Q: The target is a bacterial antibiotic biosynthesis monooxygenase.

Target sequence: MILEVAHIKTHAERESEFEEAMRQAAPILMASAGYIGHDIHRCVENPSQYILFVRWQTLEDHMQGFRGSSAFTQWRAILNPHFAEPPQVLHYNQTHAFGQKA

Starting nanobody sequence: QVQLQESGGGLVQPGGSLRLSCAASGFIGFPAASGWFRQAPGKEREFVAASPWIGGKTNYADSVKGRFTISTDNAKNTVYLQMNSLNSGDTAVYYCAADSGWGGNYNVEEEYDYWGQGTQVTVSS

In silico complex, binder last:
Amino acid sequence: MILEVAHIKTHAERESEFEEAMRQAAPILMASAGYIGHDIHRCVENPSQYILFVRWQTLEDHMQGFRGSSAFTQWRAILNPHFAEPPQVLHYNQTHAFGQKA
Amino acid sequence: QVQLQESGGGLVQPGGSLRLSCAASGFIGFPAASGWFRQAPGKEREFVAASPWIGGKTNYADSVKGRFTISTDNAKNTVYLQMNSLNSGDTAVYYCAADSGWGGNYNVEEEYDYWGQGTQVTVSS
């Protein structure tokens, strides 16, 4: 399992439009081979900033599979208009998992 | 603030070699992919070489295959273009380009978010 982390900045005062676009785009990502799950978080300190987490079975499923697909073109077409600047993306291996509370 | 700074251009004889460098700053780590493009006087800017920084599929323009090598140094946030067996057709301004993580087809200028100012390479007879 690999964690994709995308740092997103949206246009100020248009956050709800971005959040709706993410909802509309979600099925496109969810259909990709190797997809496990995703969630998006809005920054408390700066509401126009978000982090998108996507869990993939492998780095290749994201970097070659999804990005090389027509689904990726559709994904970008929905989301790109909402970015104030290009998102920055890194990938992480999990080293540890500790307890969670409901 | 993302910035790209090329270096290593200059004057070289036919058959000679140069290594171009492009230092990246302002990324949350390093770029997702980097590319080199070039523009000769009076011509359109053209693709030269591209590499993702991880996962390693490099691409080259046909005119430079076997002579040029793109590589990355993640610790220095730097991408290189090693240019060997240079000829007069390689005379151009060379531009470094970088994608922050949302690009797809790295042979195409439109997929890159950030660009350097360029460095001149001149191959003189």
């Amino acid at each position: 399992m690999i964690l994709e982390v995308a740092h997103i900045k949206t246009h100020a005062e248009r956050e709800s439009e971005f959040e709706e676009a993410m909802r509309q785009a979600a099925p496109i990502l969810m259909a990709s081979a190797g997809y496990i799950g995703h969630d998006i978080h809005r920054c408390v300190e700066n509401p126009s900033q978000y982090i998108l987490f996507v869990r993939w079975q492998t780095l290749e499923d994201h970097m070659q599979g999804f990005r090389g697909s027509s689904a990726f073109t559709q994904w970008r077409a929905i989301l790109n208009p909402h970015f104030a600047e290009p998102p920055q993306v890194l990938h992480y291996n999990q080293t540890h998992a500790f307890g969670q509370k409901a | 603030q993302v910035q790209l700074q090329e270096s290593g251009g200059g004057l070289v004889q036919p058959g000679g070699s140069l290594r171009l460098s492009c230092a990246a700053s302002g990324f949350i780590g390093f770029p997702a992919a980097s590319g080199w493009f070039r523009q000769a006087p009076g011509k359109e800017r053209e693709f030269v070489a591209a590499s993702p920084w991880i996962g390693g599929k490099t691409n080259y323009a046909d005119s430079v295959k076997g002579r040029f090598t793109i590589s990355t140094d993640n610790a220095k946030n730097t991408v290189y273009l090693q240019m060997n067996s240079l000829n007069s057709g390689d005379t151009a301004v060379y531009y470094c380009a970088a994608d922050s993580g949302w690009g797809g087809n790295y042979n195409v200028e439109e997929e890159y978010d950030y660009w350097g100012q360029g460095t001149q390479v001149t191959v003189s007879s």

A: The structures and binding effects here all come from a prediction model, so they are presumably sensible estimates, but none is measured.

Q: Numbering each chain sequentially, what does the nanobody mutation G26I do?

A: G26, in CDR1, only grazes the target's Q88. With isoleucine there, predicted binding is much weaker, and the starting sequence remains the parent sequence. The variant cannot be placed reliably on the target. Perhaps the loop needs a backbone shape that glycine allows.

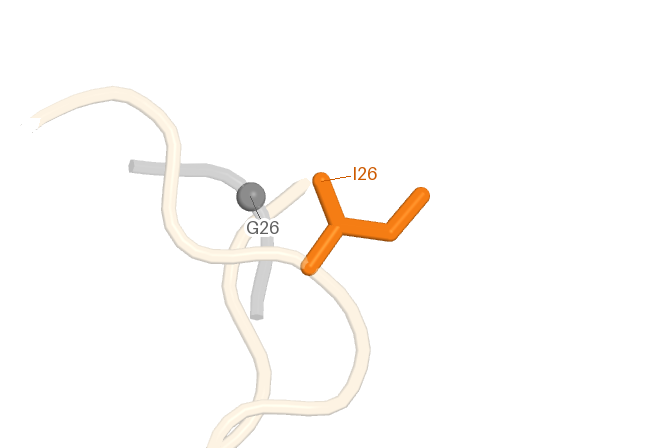
G26I overlaid on the parent sequence's pose, with the old residue gray and the new one orange; target residues, blue in other close-ups, are too distant to appear. These views use one predicted model apiece and draw its polar contacts as dashes; the description keeps to bonds found in a majority of the models.

Q: What about D113P?

A: D113, in CDR3, rests against the target's P86. Proline is predicted to stabilize the complex greatly, and this variant becomes the parent sequence. P113 still lies against P86. The binder's I28 gains target L90, while its W102 trades target V89 for L79. Proline probably stiffens the loop and offers P86 a better nonpolar partner than a charged aspartate.

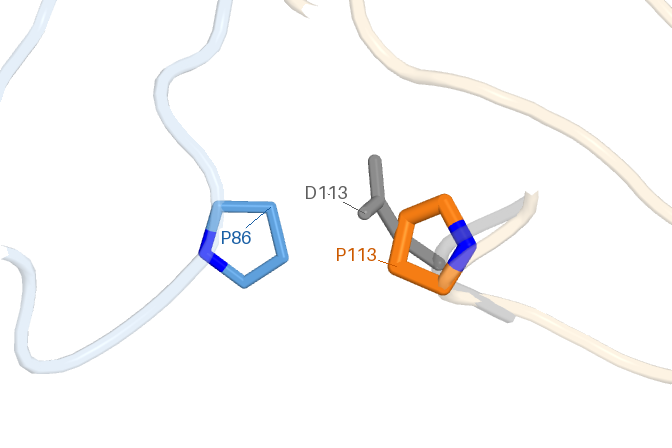
D113P beside the target's P86.

Q: How does F27Q compare?

A: F27, in CDR1, makes only glancing contact with the target's Q88. Predicted affinity falls sharply, so phenylalanine stays. Glutamine is just as peripheral, but neighboring I28 loses its packing on target H7 and its backbone hydrogen bond to Q88. The binder's Y114 also leaves target P86, although W102 regains target V89. The aromatic ring may support CDR1 from within.

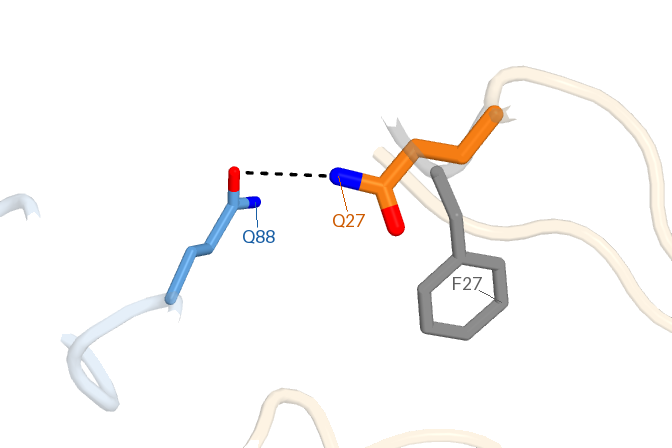
F27Q near the target's Q88, with the earlier binder overlaid on the new pose.

Q: And G26L+G104M+P113S?

A: G26 skims target Q88, G104 in CDR3 brushes target R67, F72 and R76, and P113 sits against target P86. The variant is predicted to bind much worse and is dropped. L26 makes no lasting contact, M104 packs against target F72, T73 and R76, and S113 meets Q88 and hydrogen-bonds to the target backbone at P87. The nanobody shifts, gaining contacts elsewhere but pulling its I28 off target H7 and Q88. Losing the glycine or proline may reshape the loops, though the effects cannot be separated.

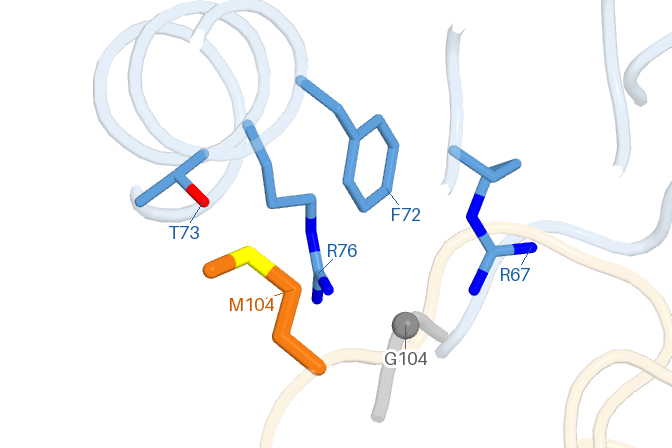
G104M with the target's R67, F72, T73 and R76.

Q: What happens with G26R?

A: This again replaces the glycine at the edge of target Q88. The mutation is predicted to destabilize the complex severely, so G26 is retained. Arginine also only grazes Q88, and the contacts do not explain the loss. Since isoleucine fares poorly too, a need for glycine's small size or flexibility is plausible.

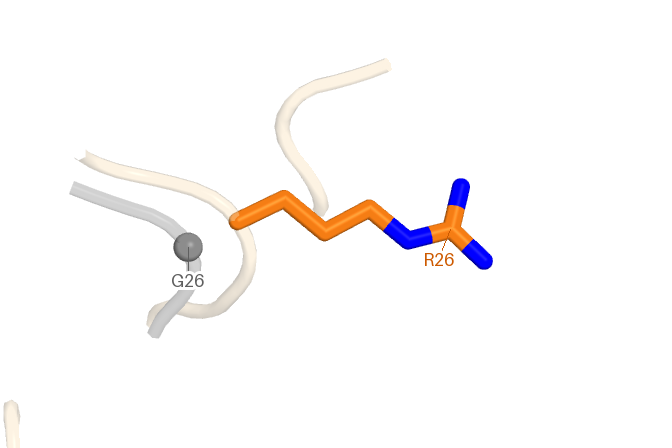
G26R, with no target residue near enough to be drawn.

Q: What does D99E do?

A: D99, in CDR3, forms a salt bridge with the target's R67. Predicted affinity rises, and D99E joins D113P in the parent sequence. Glutamate makes the same bridge. Its extra methylene may let the carboxylate meet the arginine with less strain.

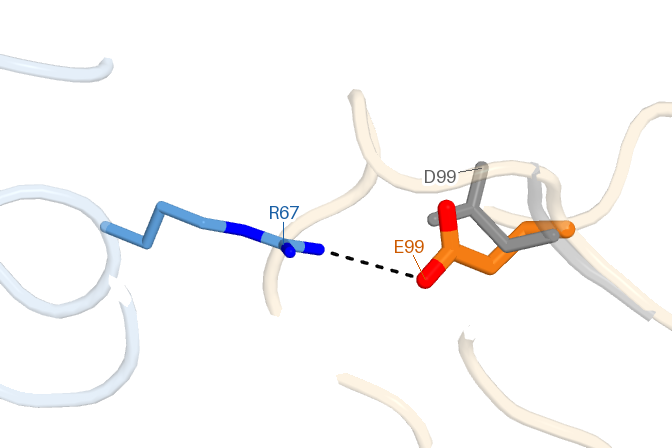
D99E beside the target's R67.

Q: How about E111F?

A: E111, in CDR3, is salt-bridged to the target's R76. The variant underperforms in silico and is not kept. Phenylalanine lies against R76, and the binder's G101 loses its backbone hydrogen bond to target R67. An aromatic ring can pack against arginine, but here that apparently does not make up for the lost charge pair.

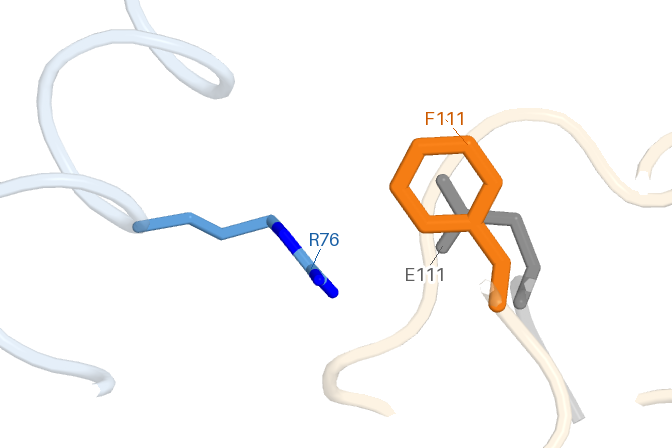
E111F beside the target's R76.

Q: And E99Q?

A: E99 holds the salt bridge to target R67. Predicted binding is far weaker with glutamine, so glutamate stays. Q99 hardly engages R67. The binder's W102 exchanges packing on target R76 and L79 for contacts with E4, A6 and I8, and its I28 loses target L90. Glutamine is about glutamate's size but neutral, which suggests that the charge shared by aspartate and glutamate matters.

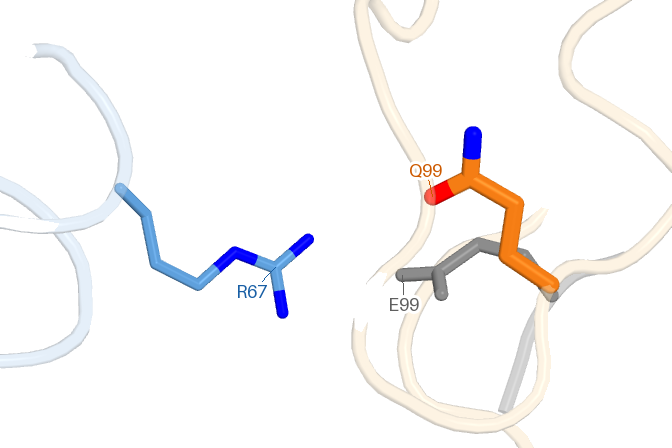
E99Q with the target's R67.

Q: What is the effect of E111Q?

A: E111 pairs with the positive charge of target R76. This variant is predicted to bind worse, leaving the parent sequence unchanged. Glutamine hydrogen-bonds to R76 but cannot form a salt bridge. Together with E111F, this points to a preference for negative charge here.

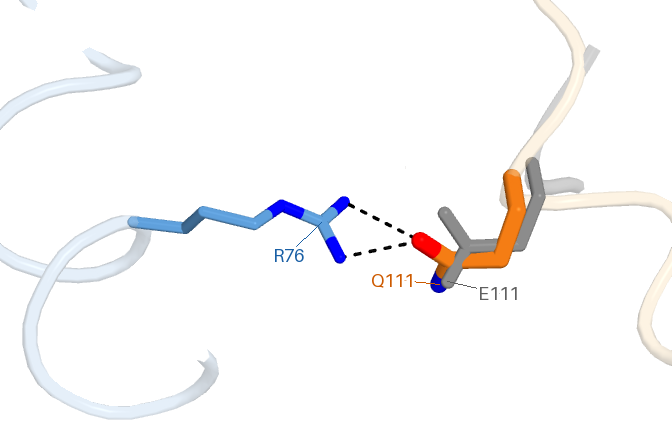
E111Q with the target's R76.

Q: What about I28R+I54L+G104Q?

A: I28 lies across target H7, Q88 and L90, with a backbone hydrogen bond to Q88. I54, in CDR2, packs against target L59, and G104 only skims target R67, F72 and R76. The combination outperforms in silico and becomes the parent sequence.

R28 preserves isoleucine's contacts, while L54 just brushes target L59 and H91. Q104 hydrogen-bonds to target T73 and the backbone of R67 and S69, and packs against F72. The binder's W102 also recovers target V89. Glutamine's amide can both donate and accept hydrogen bonds, which may suit this polar patch, but no variant isolates any of these mutations.

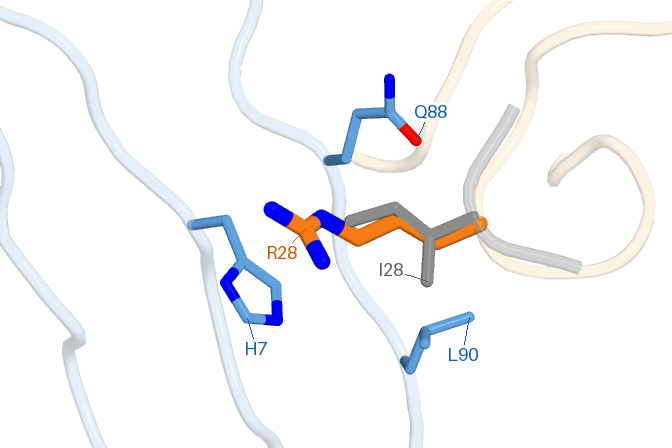
I28R with the target's H7, Q88 and L90.

Q: How does F27Y+W102Y+Y114K fare?

A: F27 grazes target Q88, and Y114 rests on target P86. W102, in CDR3, nestles among target W75, R76, L79, F83, P87 and V89, hydrogen-bonding to N80 and, through its backbone, to R76. Predicted affinity falls steeply, and the variant is set aside.

Neither Y27 nor K114 keeps a stable contact. Y102 adds packing on target F72 and a hydrogen bond to W75, but loses R76, L79 and N80. The nanobody moves, and its R28 leaves target H7 and Q88. Tyrosine may fill the pocket less well than tryptophan, though the other mutations could contribute.

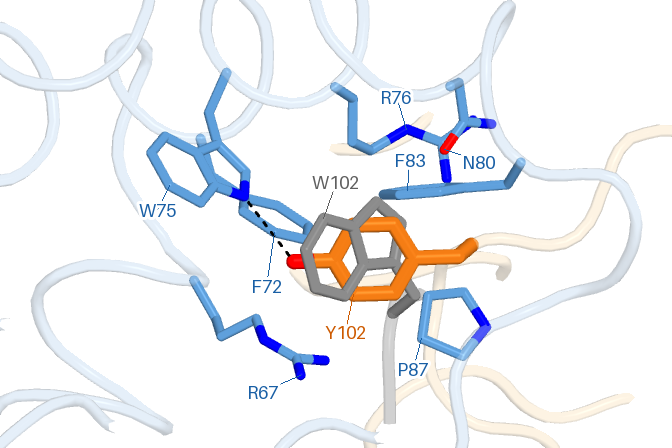
W102Y among the target's R67, F72, W75, R76, N80, F83 and P87.

Q: And R28Y+S100G+G103A?

A: R28 contacts target H7, Q88 and L90. In CDR3, S100 packs against Q88, hydrogen-bonds to the backbone of target P87 and pairs backbone to backbone with target V89. G103's backbone bonds to target R67. The variant underperforms by a wide margin in silico and is discarded. Y28 and A103 preserve the earlier contacts, but G100 keeps only the V89 bond. Losing serine's hydroxyl and loosening the loop is one plausible cause, not isolated here.

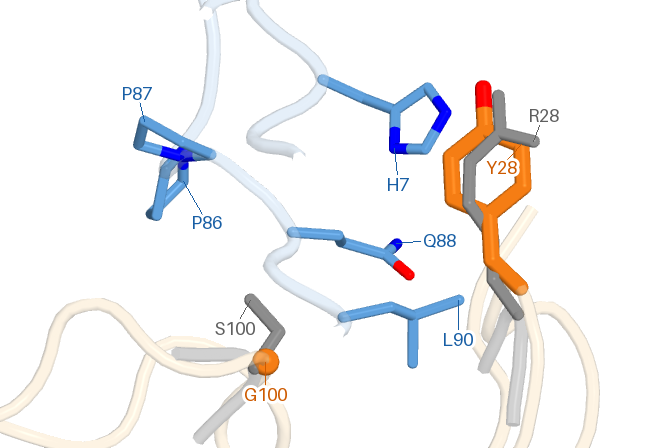
R28Y+S100G with the target's H7, P86, P87, Q88 and L90.

Q: What does L54S+S100D+Y114F do?

A: L54 lightly touches target L59 and H91, S100 runs along target P87, Q88 and V89, and Y114 leans on target P86. These mutations are predicted to destabilize the complex greatly, and none is kept. No reliable binding arrangement emerges, so contacts cannot explain the result. Aspartate might be a poor fit because, unlike serine, its charged side chain cannot donate a hydrogen bond to P87's carbonyl.

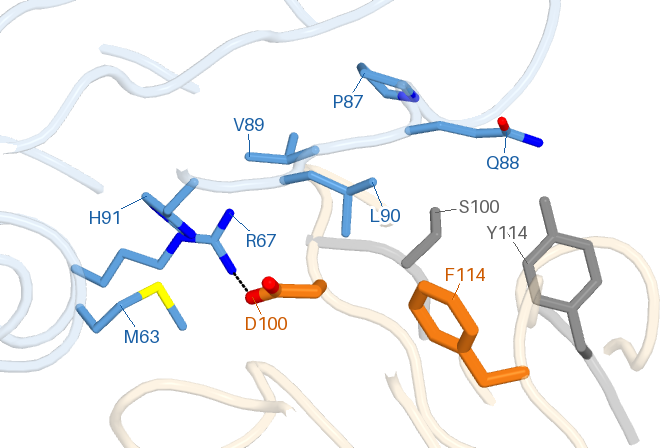
S100D+Y114F with the target's M63, R67 and P87 through H91.

Q: What about S100T alone?

A: S100 bonds to the target backbone at P87 and V89 and packs against Q88. Predicted binding is weaker with threonine, so serine stays. T100 makes the same contacts, but the binder's R28 loses its backbone hydrogen bond to Q88. The added methyl may crowd the spot where CDR1 and CDR3 meet the target.

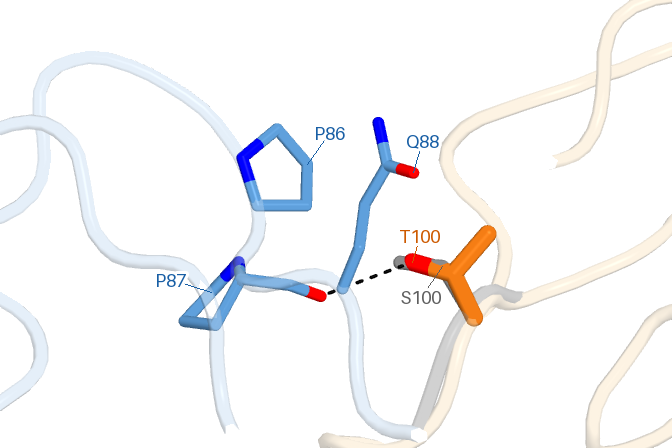
S100T with the target's P86, P87 and Q88.

Q: How does R28N compare?

A: R28 spans target H7, Q88 and L90, with its backbone bonded to Q88. Predicted affinity falls, and arginine is retained. Asparagine keeps only the L90 contact. Isoleucine, arginine and tyrosine can all cover this patch, so asparagine probably offers too little nonpolar surface.

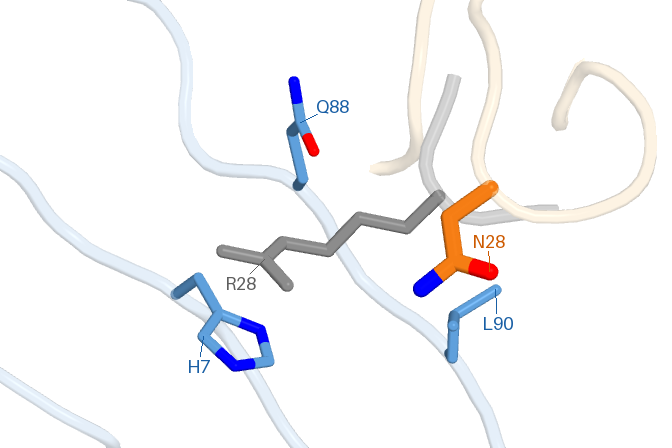
R28N with the target's H7, Q88 and L90.

Q: And R28K+G103V+Y114S?

A: R28 covers that same patch, G103's backbone bonds to target R67, and Y114 packs against target P86. The variant is predicted to bind far worse and is not adopted. K28 and V103 maintain the earlier contacts, while S114 has no consistent partner. Losing the ring against P86 may be costly, or branched valine may strain a turn suited to glycine.

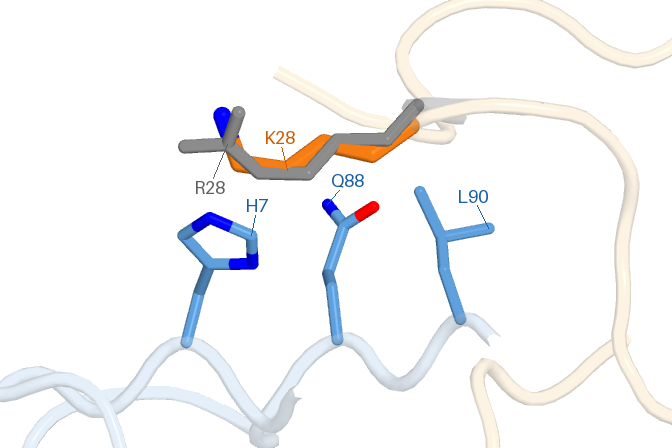
R28K with the target's H7, Q88 and L90.

Q: Which design is best overall?

A: It carries I28R+I54L+D99E+G104Q+D113P. Its interface is modelled with confidence, and its predicted binding is much stronger than that of the starting nanobody.

Final sequence: QVQLQESGGGLVQPGGSLRLSCAASGFRGFPAASGWFRQAPGKEREFVAASPWLGGKTNYADSVKGRFTISTDNAKNTVYLQMNSLNSGDTAVYYCAAESGWGQNYNVEEEYPYWGQGTQVTVSS

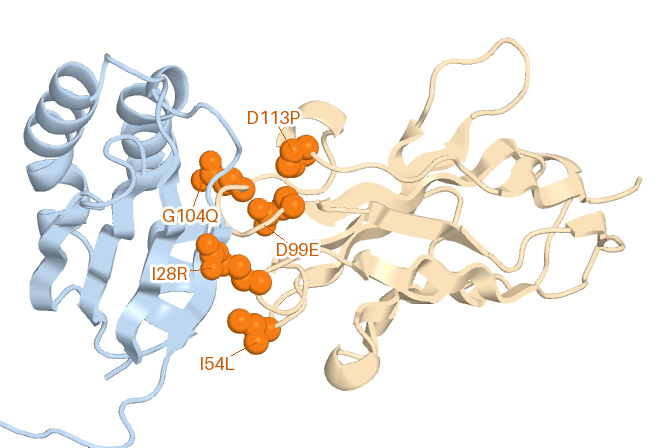
The whole final complex, with the target pale blue, the binder pale orange and the side chains that differ from the start as orange spheres.

Q: What does this target want from a binder?

A: The predictions favor an interface carried mainly by CDR3. Tryptophan at binder position 102 fills the largely hydrophobic pocket around target W75, L79 and F83. Glutamates at 99 and 111 pair with target R67 and R76, and a small hydrogen-bond donor, serine, suits 100 beside the target backbone. Proline at 113 is strongly favored and joins the binder's Y114 against target P86. The binder's G101, G103, Q104 and Y106 add hydrogen bonds around target R67, though their separate value is untested. In CDR1, position 28 appears to need enough hydrocarbon to cover target H7, Q88 and L90.

The predictions argue against neutralizing binder positions 99 or 111, branching at 100, or placing a short polar residue at 28. They also favor leaving the binder's G26 and F27 alone: these scarcely meet the target, but probably shape a loop that does.